The target is TsaE, a tRNA threonylcarbamoyladenosine biosynthesis protein from the Patescibacteria group. The site spans a beta strand and the neighboring sheet, helices and loops.

Target sequence: MISKNLEETQQIALDFVRNLQPKENEATVIGLYGDLGAGKTSFTQGLSKALGILETVVSPTFVIEKIYELTNQQFTHLIHIDAYRLEKSEELLHLGWKEIISDPKNLIAVEWPERVVDIMPEHIKIMLKALENADFREIEVVS

The starting design, a 77-residue minibinder, pairs its first strand with that target strand and lays its second helix alongside.

Starting sequence: PPIIIVIIVQLADGQEHEFRADLDNEEDLEAFIPALAELMKKASPSIAPILRAILDALERRLAAIRRRRRRRRYDDR

The predicted pose of the binder on its target:
């Protein structure tokens, strides 16, 4: 899919999450792949909007984990993790990772999942790539 | 370098709670754990299990740090 701007990237994310169904026995995990500026955070903002979250000013990348309590959604929580600054995957284990990935009420979005590959469960891969036009992104959903 | 973790919890009413700790610093964990427990008392039943999972993991981390400090004292003898 080609996205021409931020709004289209967010619309793709909204459509994506509307077609998700919670799993029976485990969380739904999304890995957001792509270089800096590929649109991973913009995609996550689109997920957030679709889930009724009030958006605040974008948090700096040093915020490792943001937990959103949801209302009137199929999922009870959105957990947004930015692994860019993590030195070891063990750092997520100290944040309750094993318990969080076991709860089917959780939707988990991980930016930079390659930083924590050894603890990533089965997940949906969102592949984002900046194109020559600065506003254009290529977005692929790989299951 | 220190392992500094920042967690933000956004409640359904839009209130945000920020927690910041060096996960290798005993004093930081000793402050972080009660602060998170206080949020858990205010939390709805829906978010309490996530906060409990984090709290339990931090308590295990604190216990591990305390064991490591006791072992170091022994080895320095």
């Amino acid at each position: 899919m080609i996205s021409k701007n931020l709004e289209e990237t967010q619309q793709i994310a909204l459509d994506f999450v509307r077609n998700l169904q919670p799993k029976e026995n485990e969380a739904t995990v999304i890995g957001l792949y792509g270089d800096l500026g590929a649109g991973k955070t913009s995609f996550t903002q689109g997920l957030s909007k679709a889930l009724g979250i009030l958006e605040t000013v974008v948090s700096p990348t040093f915020v490792i984990e943001k937990i959103y309590e949801l209302t009137n959604q199929q999922f009870t929580h959105l957990i947004h993790i930015d692994a860019y600054r993590l030195e070891k995957s063990e750092e997520l284990l100290h944040l309750g990772w094993k318990e969080i990935i076991s709860d089917p009420k959780n939707l988990i979005a991980v930016e930079w999942p390659e930083r924590v590959v050894d603890i990533m469960p089965e997940h949906i891969k969102i592949m984002l790539k900046a194109l020559e036009n600065a506003d254009f992104r290529e977005i692929e959903v790989v299951s | 370098p220190p392992i500094i973790i920042v967690i933000i919890v956004q409640l359904a009413d839009g209130q945000e709670h920020e927690f910041r700790a060096d996960l290798d610093n005993e004093e930081d964990l000793e402050a972080f754990i009660p602060a998170l427990a206080e949020l858990m008392k205010k939390a709805s039943p829906s978010i309490a299990p996530i906060l409990r999972a984090i709290l339990d993991a931090l308590e295990r981390r604190l216990a591990a740090i305390r064991r490591r400090r006791r072992r170091r004292r022994y080895d320095d003898r």

All structures and outcomes here come from computed predictions, not from measurements. Each trial mutates the parent, meaning the best design so far, and mutations are carried forward only if they improve on it.

## Trial 1: Ile47Gln

Ile47, in the binder's second helix, rests against target Ile67, Glu69 and His77. Does Ile47Gln bind more tightly or more loosely than the parent?

More loosely, the prediction says. Glutamine keeps the latter two contacts but loses Ile67, and hydrogen bonds from binder Ser46 and Arg61 disappear. This position probably prefers a nonpolar side chain.

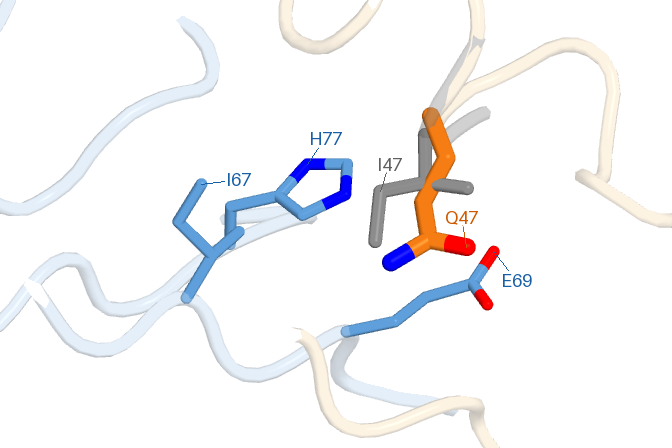
Ile47Gln, with the old side chain gray, the new one orange, and target Ile67, Glu69 and His77 blue. The close-ups each come from a single predicted structure, whose polar contacts are dashed; the description keeps to bonds found in a majority of the models.

## Trial 2: Ser46Val

Next door, binder Ser46 hydrogen-bonds to target Glu69 and, through backbone, to His77. Is Ser46Val a gain, a loss or a wash?

A predicted wash. Valine lies against Glu69 and keeps the backbone bond, while binder Arg61 loses its hydrogen bond to target His94. The serine hydroxyl seems dispensable.

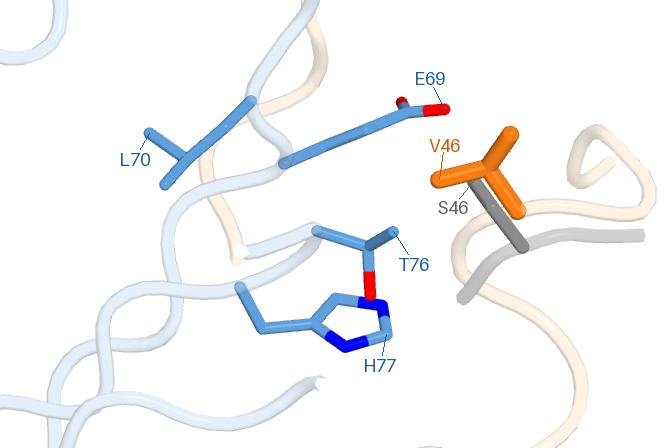
Ser46Val beside target Glu69, Thr76 and His77.

## Trial 3: Gln10Ser

Gln10, in the binder's first strand, pairs its backbone with target Ile67 and Glu69 and touches Tyr68. What effect is expected from Gln10Ser?

None. Serine preserves these contacts and adds a hydrogen bond to target Glu55. Backbone pairing, available to either residue, likely matters most here.

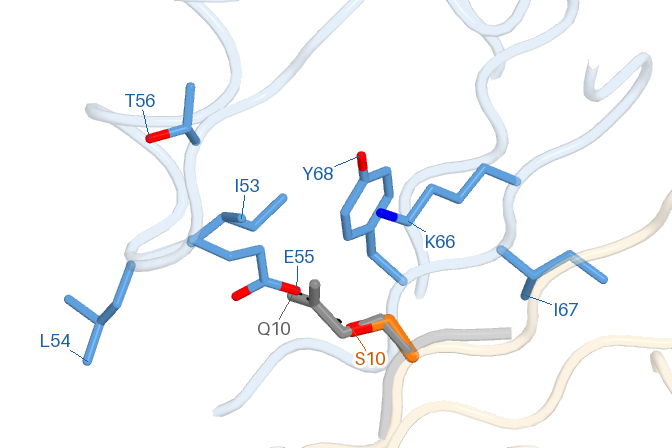
Gln10Ser near target Glu55, Ile67 and Tyr68.

## Trial 4: Ala12Val/Ile54Trp/Arg60Lys

Binder loop residue Ala12 touches target Glu69 and makes a backbone hydrogen bond to it. In the second helix, Ile54 grazes the target around Leu95, and Arg60 forms a salt bridge with target Glu99. Could Ala12Val/Ile54Trp/Arg60Lys weaken the interaction?

Yes, it is predicted to. Valine adds a contact with target Thr71, tryptophan meets Ile67 and Leu95 and hydrogen-bonds to the latter's backbone, and lysine loses the bridge. Tryptophan's bulk may be awkward, but this trial cannot assign blame.

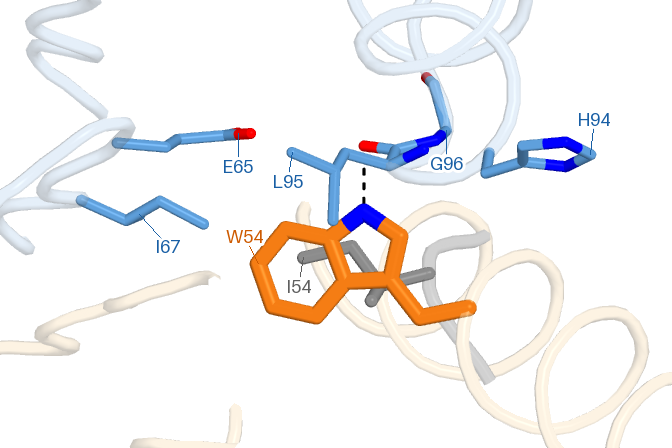
Ile54Trp among target Ile67, His94 and Leu95.

## Trial 5: Arg60Lys

Is there any binding penalty from Arg60Lys alone, which replaces the binder's salt-bridge partner for target Glu99?

None is predicted, and no bonus either. Lysine makes no lasting target contact, so the bridge appears expendable. That shifts suspicion for the previous result toward the other two mutations.

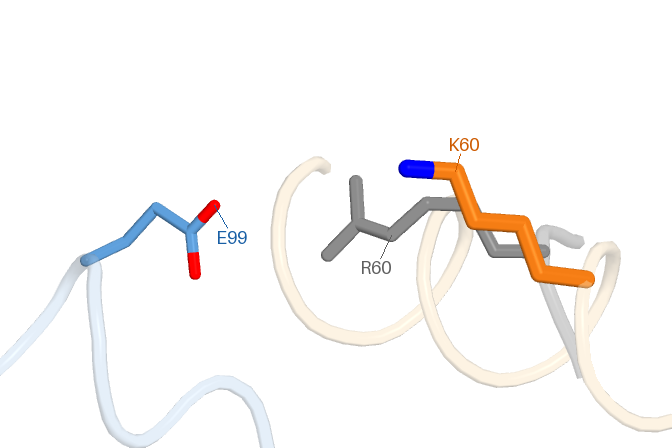
Arg60Lys and target Glu99.

## Trial 6: Arg60Gln

Arg60Gln removes the positive charge facing target Glu99 altogether. Would it bind less well than the parent?

No, about as well in the model. Glutamine also lets go of the target. Exposed salt bridges often contribute little because water competes for both charges, which may apply here.

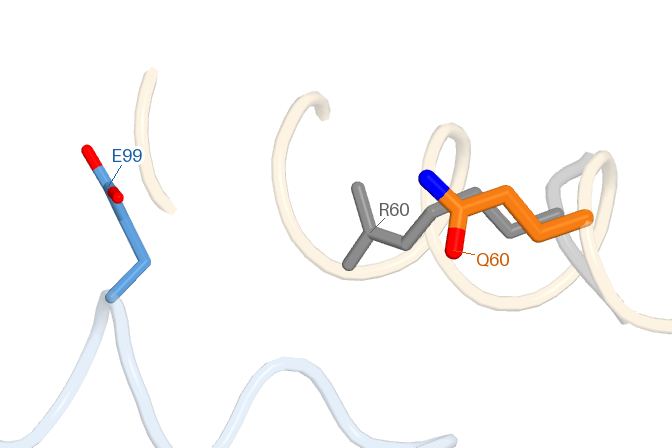
Arg60Gln and target Glu99.

## Trial 7: Ala12Lys

Ala12Lys puts a positive charge where the binder's alanine touches target Glu69. Does binding become tighter or looser?

Neither, as computed. Lysine keeps the contact and the backbone hydrogen bond but forms no salt bridge, perhaps explaining why its charge earns nothing.

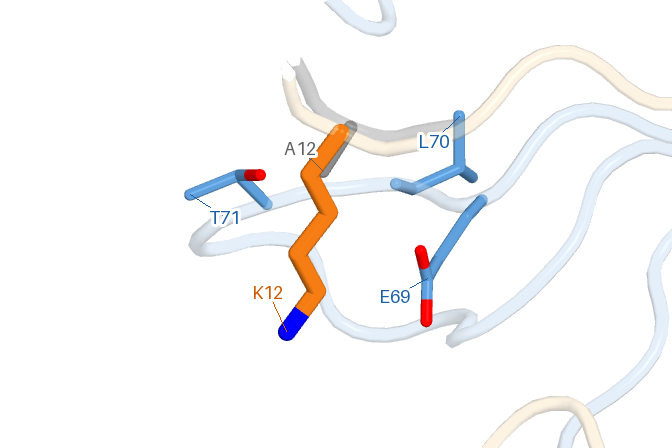
Ala12Lys beside target Glu69, Leu70 and Thr71.

## Trial 8: Ile7Met/Arg20Val/Leu23Tyr

In the binder, first-strand Ile7 touches target Leu95, second-strand Arg20 brushes target Phe62, and loop residue Leu23 leans on target His94. Gain, loss or wash for Ile7Met/Arg20Val/Leu23Tyr?

A wash, by prediction. Methionine shifts to target Glu65, valine makes no stable contact, and tyrosine stays on His94. Contacts with target Ile64 and Ile79 vanish elsewhere. These positions may be tolerant, or their effects may cancel.

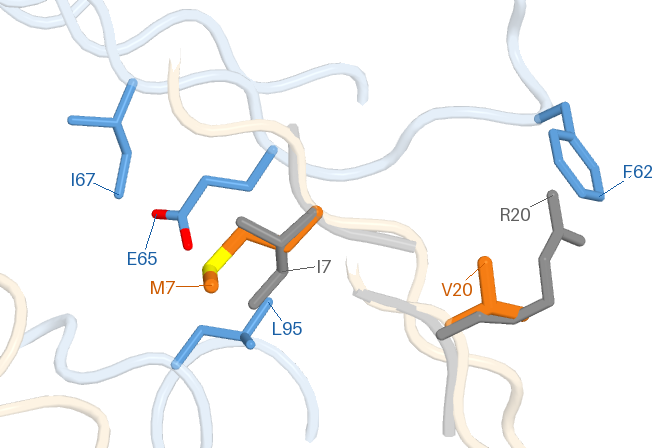
Ile7Met/Arg20Val with target Phe62, Glu65 and Leu95.

## Trial 9: Glu16Gln/Ile50Ala/Ala53Ser

Glu16, in the binder's second strand, hydrogen-bonds to target Thr56 and forms a salt bridge with Lys66. In the second helix, Ile50 nestles among target Ile67, His77, Ile79 and Ile100, while Ala53 touches target Glu99. What verdict describes the expected effect of Glu16Gln/Ile50Ala/Ala53Ser?

Decline. Serine still touches Glu99, but positions 16 and 50 both disengage. Vacating a largely hydrophobic patch is a plausible cause, though the lost salt bridge could contribute.

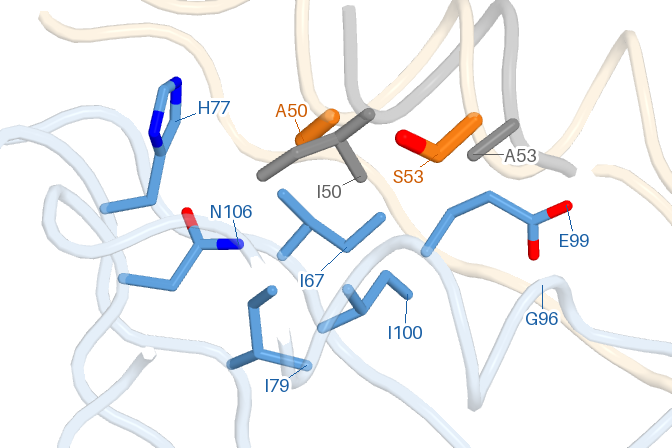
Ile50Ala/Ala53Ser with target Ile67, His77, Ile79, Glu99 and Ile100.

## Trial 10: Ile8Tyr/Ala12Asp/Ile54Val

Binder Ile8 pairs with the target strand and touches its Lys66 and nearby Val63. Binder Ala12 meets target Glu69, and binder Ile54 skims target Leu95. Could Ile8Tyr/Ala12Asp/Ile54Val weaken binding?

Yes, modelled binding weakens. Tyrosine loses Val63, aspartate loses the backbone bond and brings a like charge close to Glu69, and valine settles against Leu95. Binder Glu16 also loses its salt bridge. Charge repulsion is a reasonable suspect, but it is not tested alone.

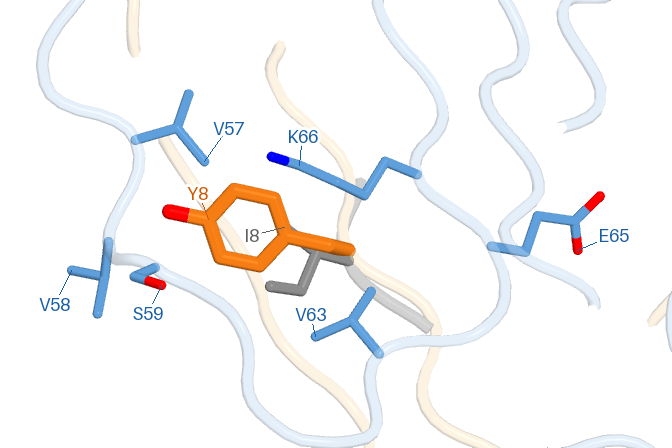
Ile8Tyr near target Val63, Glu65 and Lys66.

## Trial 11: Ile5Val

Ile5, in the binder's first strand, sits against target Ile64 and Leu95. Any penalty for trimming it with Ile5Val?

None; it is a predicted bonus, and this variant becomes the parent. Valine keeps both contacts, and binder Leu23 now reaches target Leu95. The smaller side chain may let its neighbors settle closer.

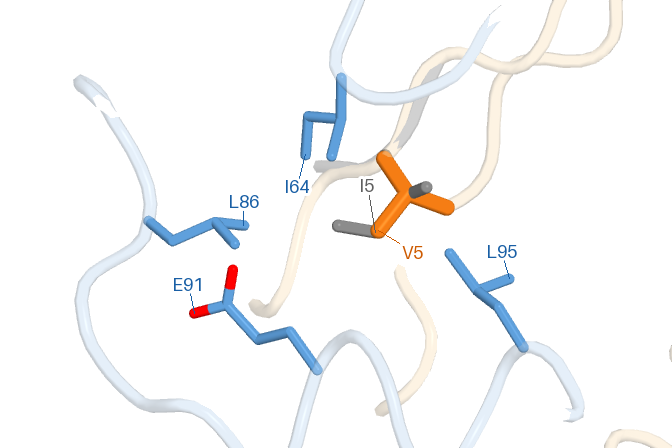
Ile5Val with target Ile64, Glu91 and Leu95.

## Trial 12: Ile47Met

In this parent, binder Ile47 touches target Glu69 and His77. Would Ile47Met bind less well?

No, it is expected to bind better, and it is carried forward. Methionine keeps the same partners, while binder Ile54 and Ala57 close onto target Leu95. A flexible side chain that, unlike glutamine, is nonpolar may help seat the helix.

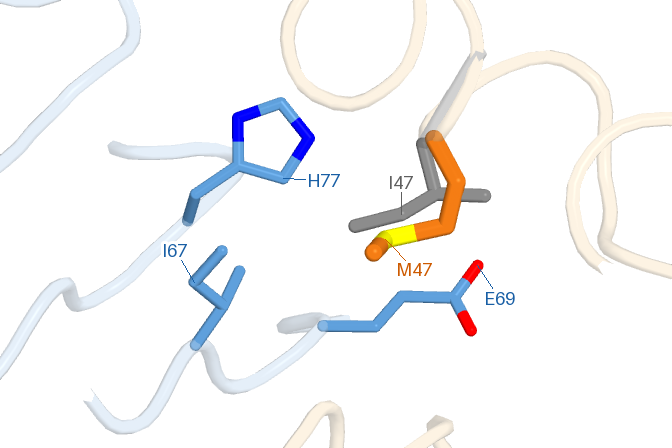
Ile47Met beside target Ile67, Glu69 and His77.

## Trial 13: Ile3Ser/Glu18Val/Ser46Asn

In the binder, loop residue Ile3 touches target Glu91, second-strand Glu18 has no regular target partner, and Ser46 hydrogen-bonds to target Glu69 and His77. Does Ile3Ser/Glu18Val/Ser46Asn bind more tightly or more loosely?

More tightly, by prediction, so all three join the parent. Serine hydrogen-bonds to Glu91, which binder Leu23 now touches too, and valine remains unengaged. Asparagine trades the Glu69 bond for contact with target Thr76, keeping the His77 bond. A hydroxyl plausibly suits acidic Glu91, but no single mutation can take the credit.

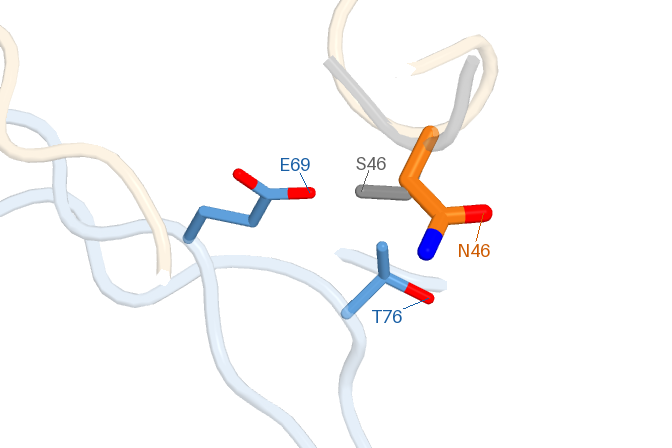
Ser46Asn with target Glu69 and Thr76.

## Trial 14: Ile8Val

Binder Ile8 now touches target Pro60, Val63 and Lys66. Is Ile8Val a gain, a loss or a wash?

A computed wash. Valine gives up only Pro60 and retains backbone pairing with target Glu65 and Ile67, suggesting that the extra carbon adds little.

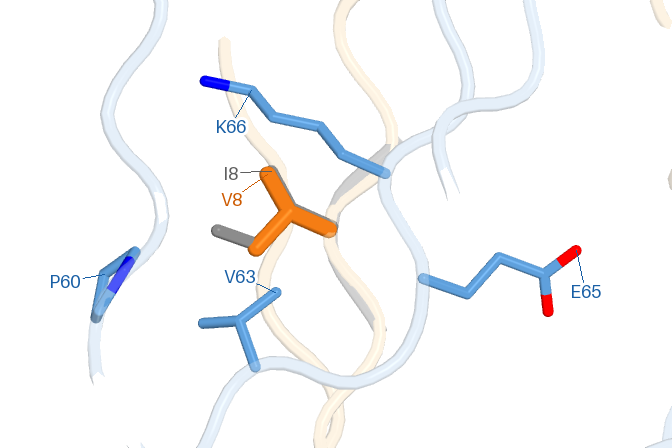
Ile8Val near target Pro60, Val63 and Lys66.

## Trial 15: Ile50Leu

Binder Ile50 still lies among target Ile67, His77, Ile79 and Ile100. What change in binding is predicted for Ile50Leu?

None. Leucine reaches the same partners, so hydrophobic volume probably matters more here than where the side chain branches.

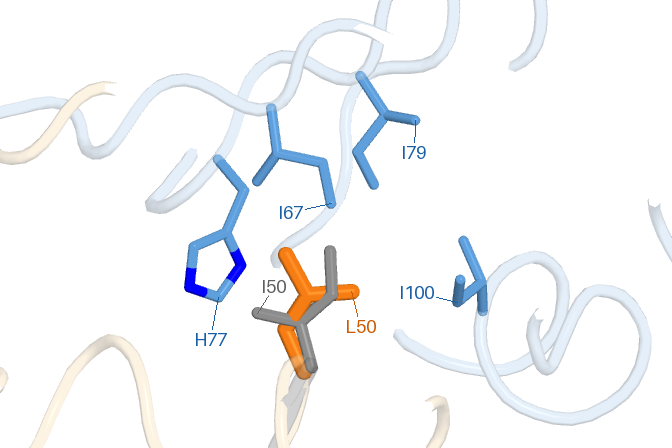
Ile50Leu among target Ile67, His77, Ile79 and Ile100.

## Trial 16: Ala57Leu

Ala57, in the binder's second helix, touches target His94 and Leu95. Could Ala57Leu weaken the interaction?

Yes, and the predicted loss is large. Leucine keeps His94 but loses Leu95. Binder Val5 leaves target Glu91 and binder Arg60 loses its bridge, although binder Val6 and Met47 gain contacts. The bulkier residue probably wedges this part of the helix away from the target.

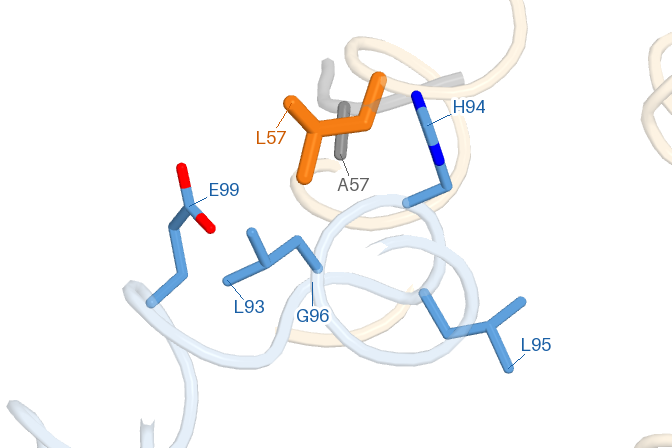
Ala57Leu beside target His94, Leu95 and Glu99.

## Trial 17: Ile7Leu

Binder Ile7 rests on target Glu65 and Leu95. Does Ile7Leu carry a penalty?

No penalty is computed, nor any bonus. Leucine exchanges Leu95 for target Ile67. Binder Val9 and Ala57 lose target Ile67 and Leu95 respectively, while binder Phe32 picks up Leu95, so the reshuffling seems to balance out.

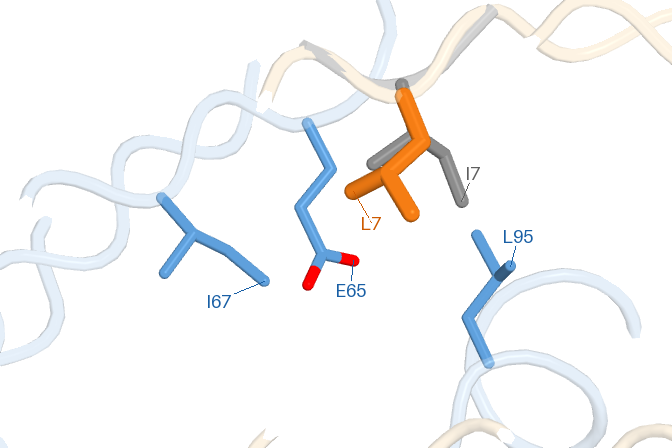
Ile7Leu with target Glu65, Ile67 and Leu95.

## What this target wants

The best design comes from trial 13 and carries Ile3Ser/Ile5Val/Glu18Val/Ser46Asn/Ile47Met. It is predicted to bind far better than the start, with a confidently modelled interface.

Final sequence: PPSIVVIIVQLADGQEHVFRADLDNEEDLEAFIPALAELMKKASPNMAPILRAILDALERRLAAIRRRRRRRRYDDR

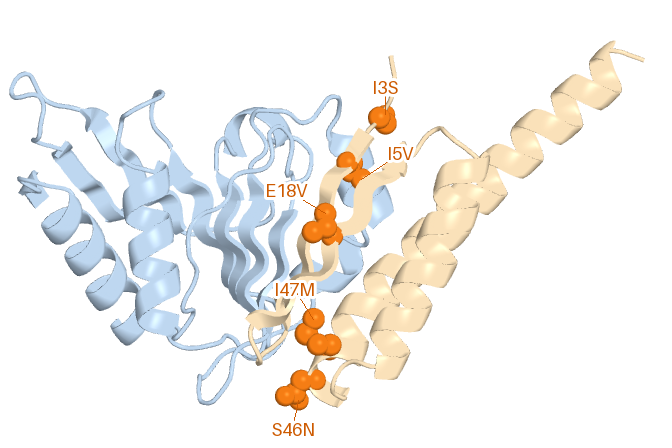
The final complex, with the target pale blue, the binder pale orange and the mutated side chains as orange spheres.

The predictions favor a binder strand whose backbone, at positions 6, 8 and 10, pairs with the target from Ile64 to Glu69. Beside it, they favor nonpolar residues gathered around target Leu95, notably valine at binder position 5 and a small alanine at 57. Methionine is preferred at 47, and either isoleucine or leucine at 50 covers the neighboring hydrophobic patch. Ser3, Val18 and Asn46 in the binder are supported only as a group, while the salt bridge from position 60 appears optional.

They disfavor polar glutamine at 47 and, most strongly, leucine's bulk at 57. Alanine at 50, tryptophan at 54 and aspartate at 12 also look worth avoiding, though each is tested only alongside other mutations.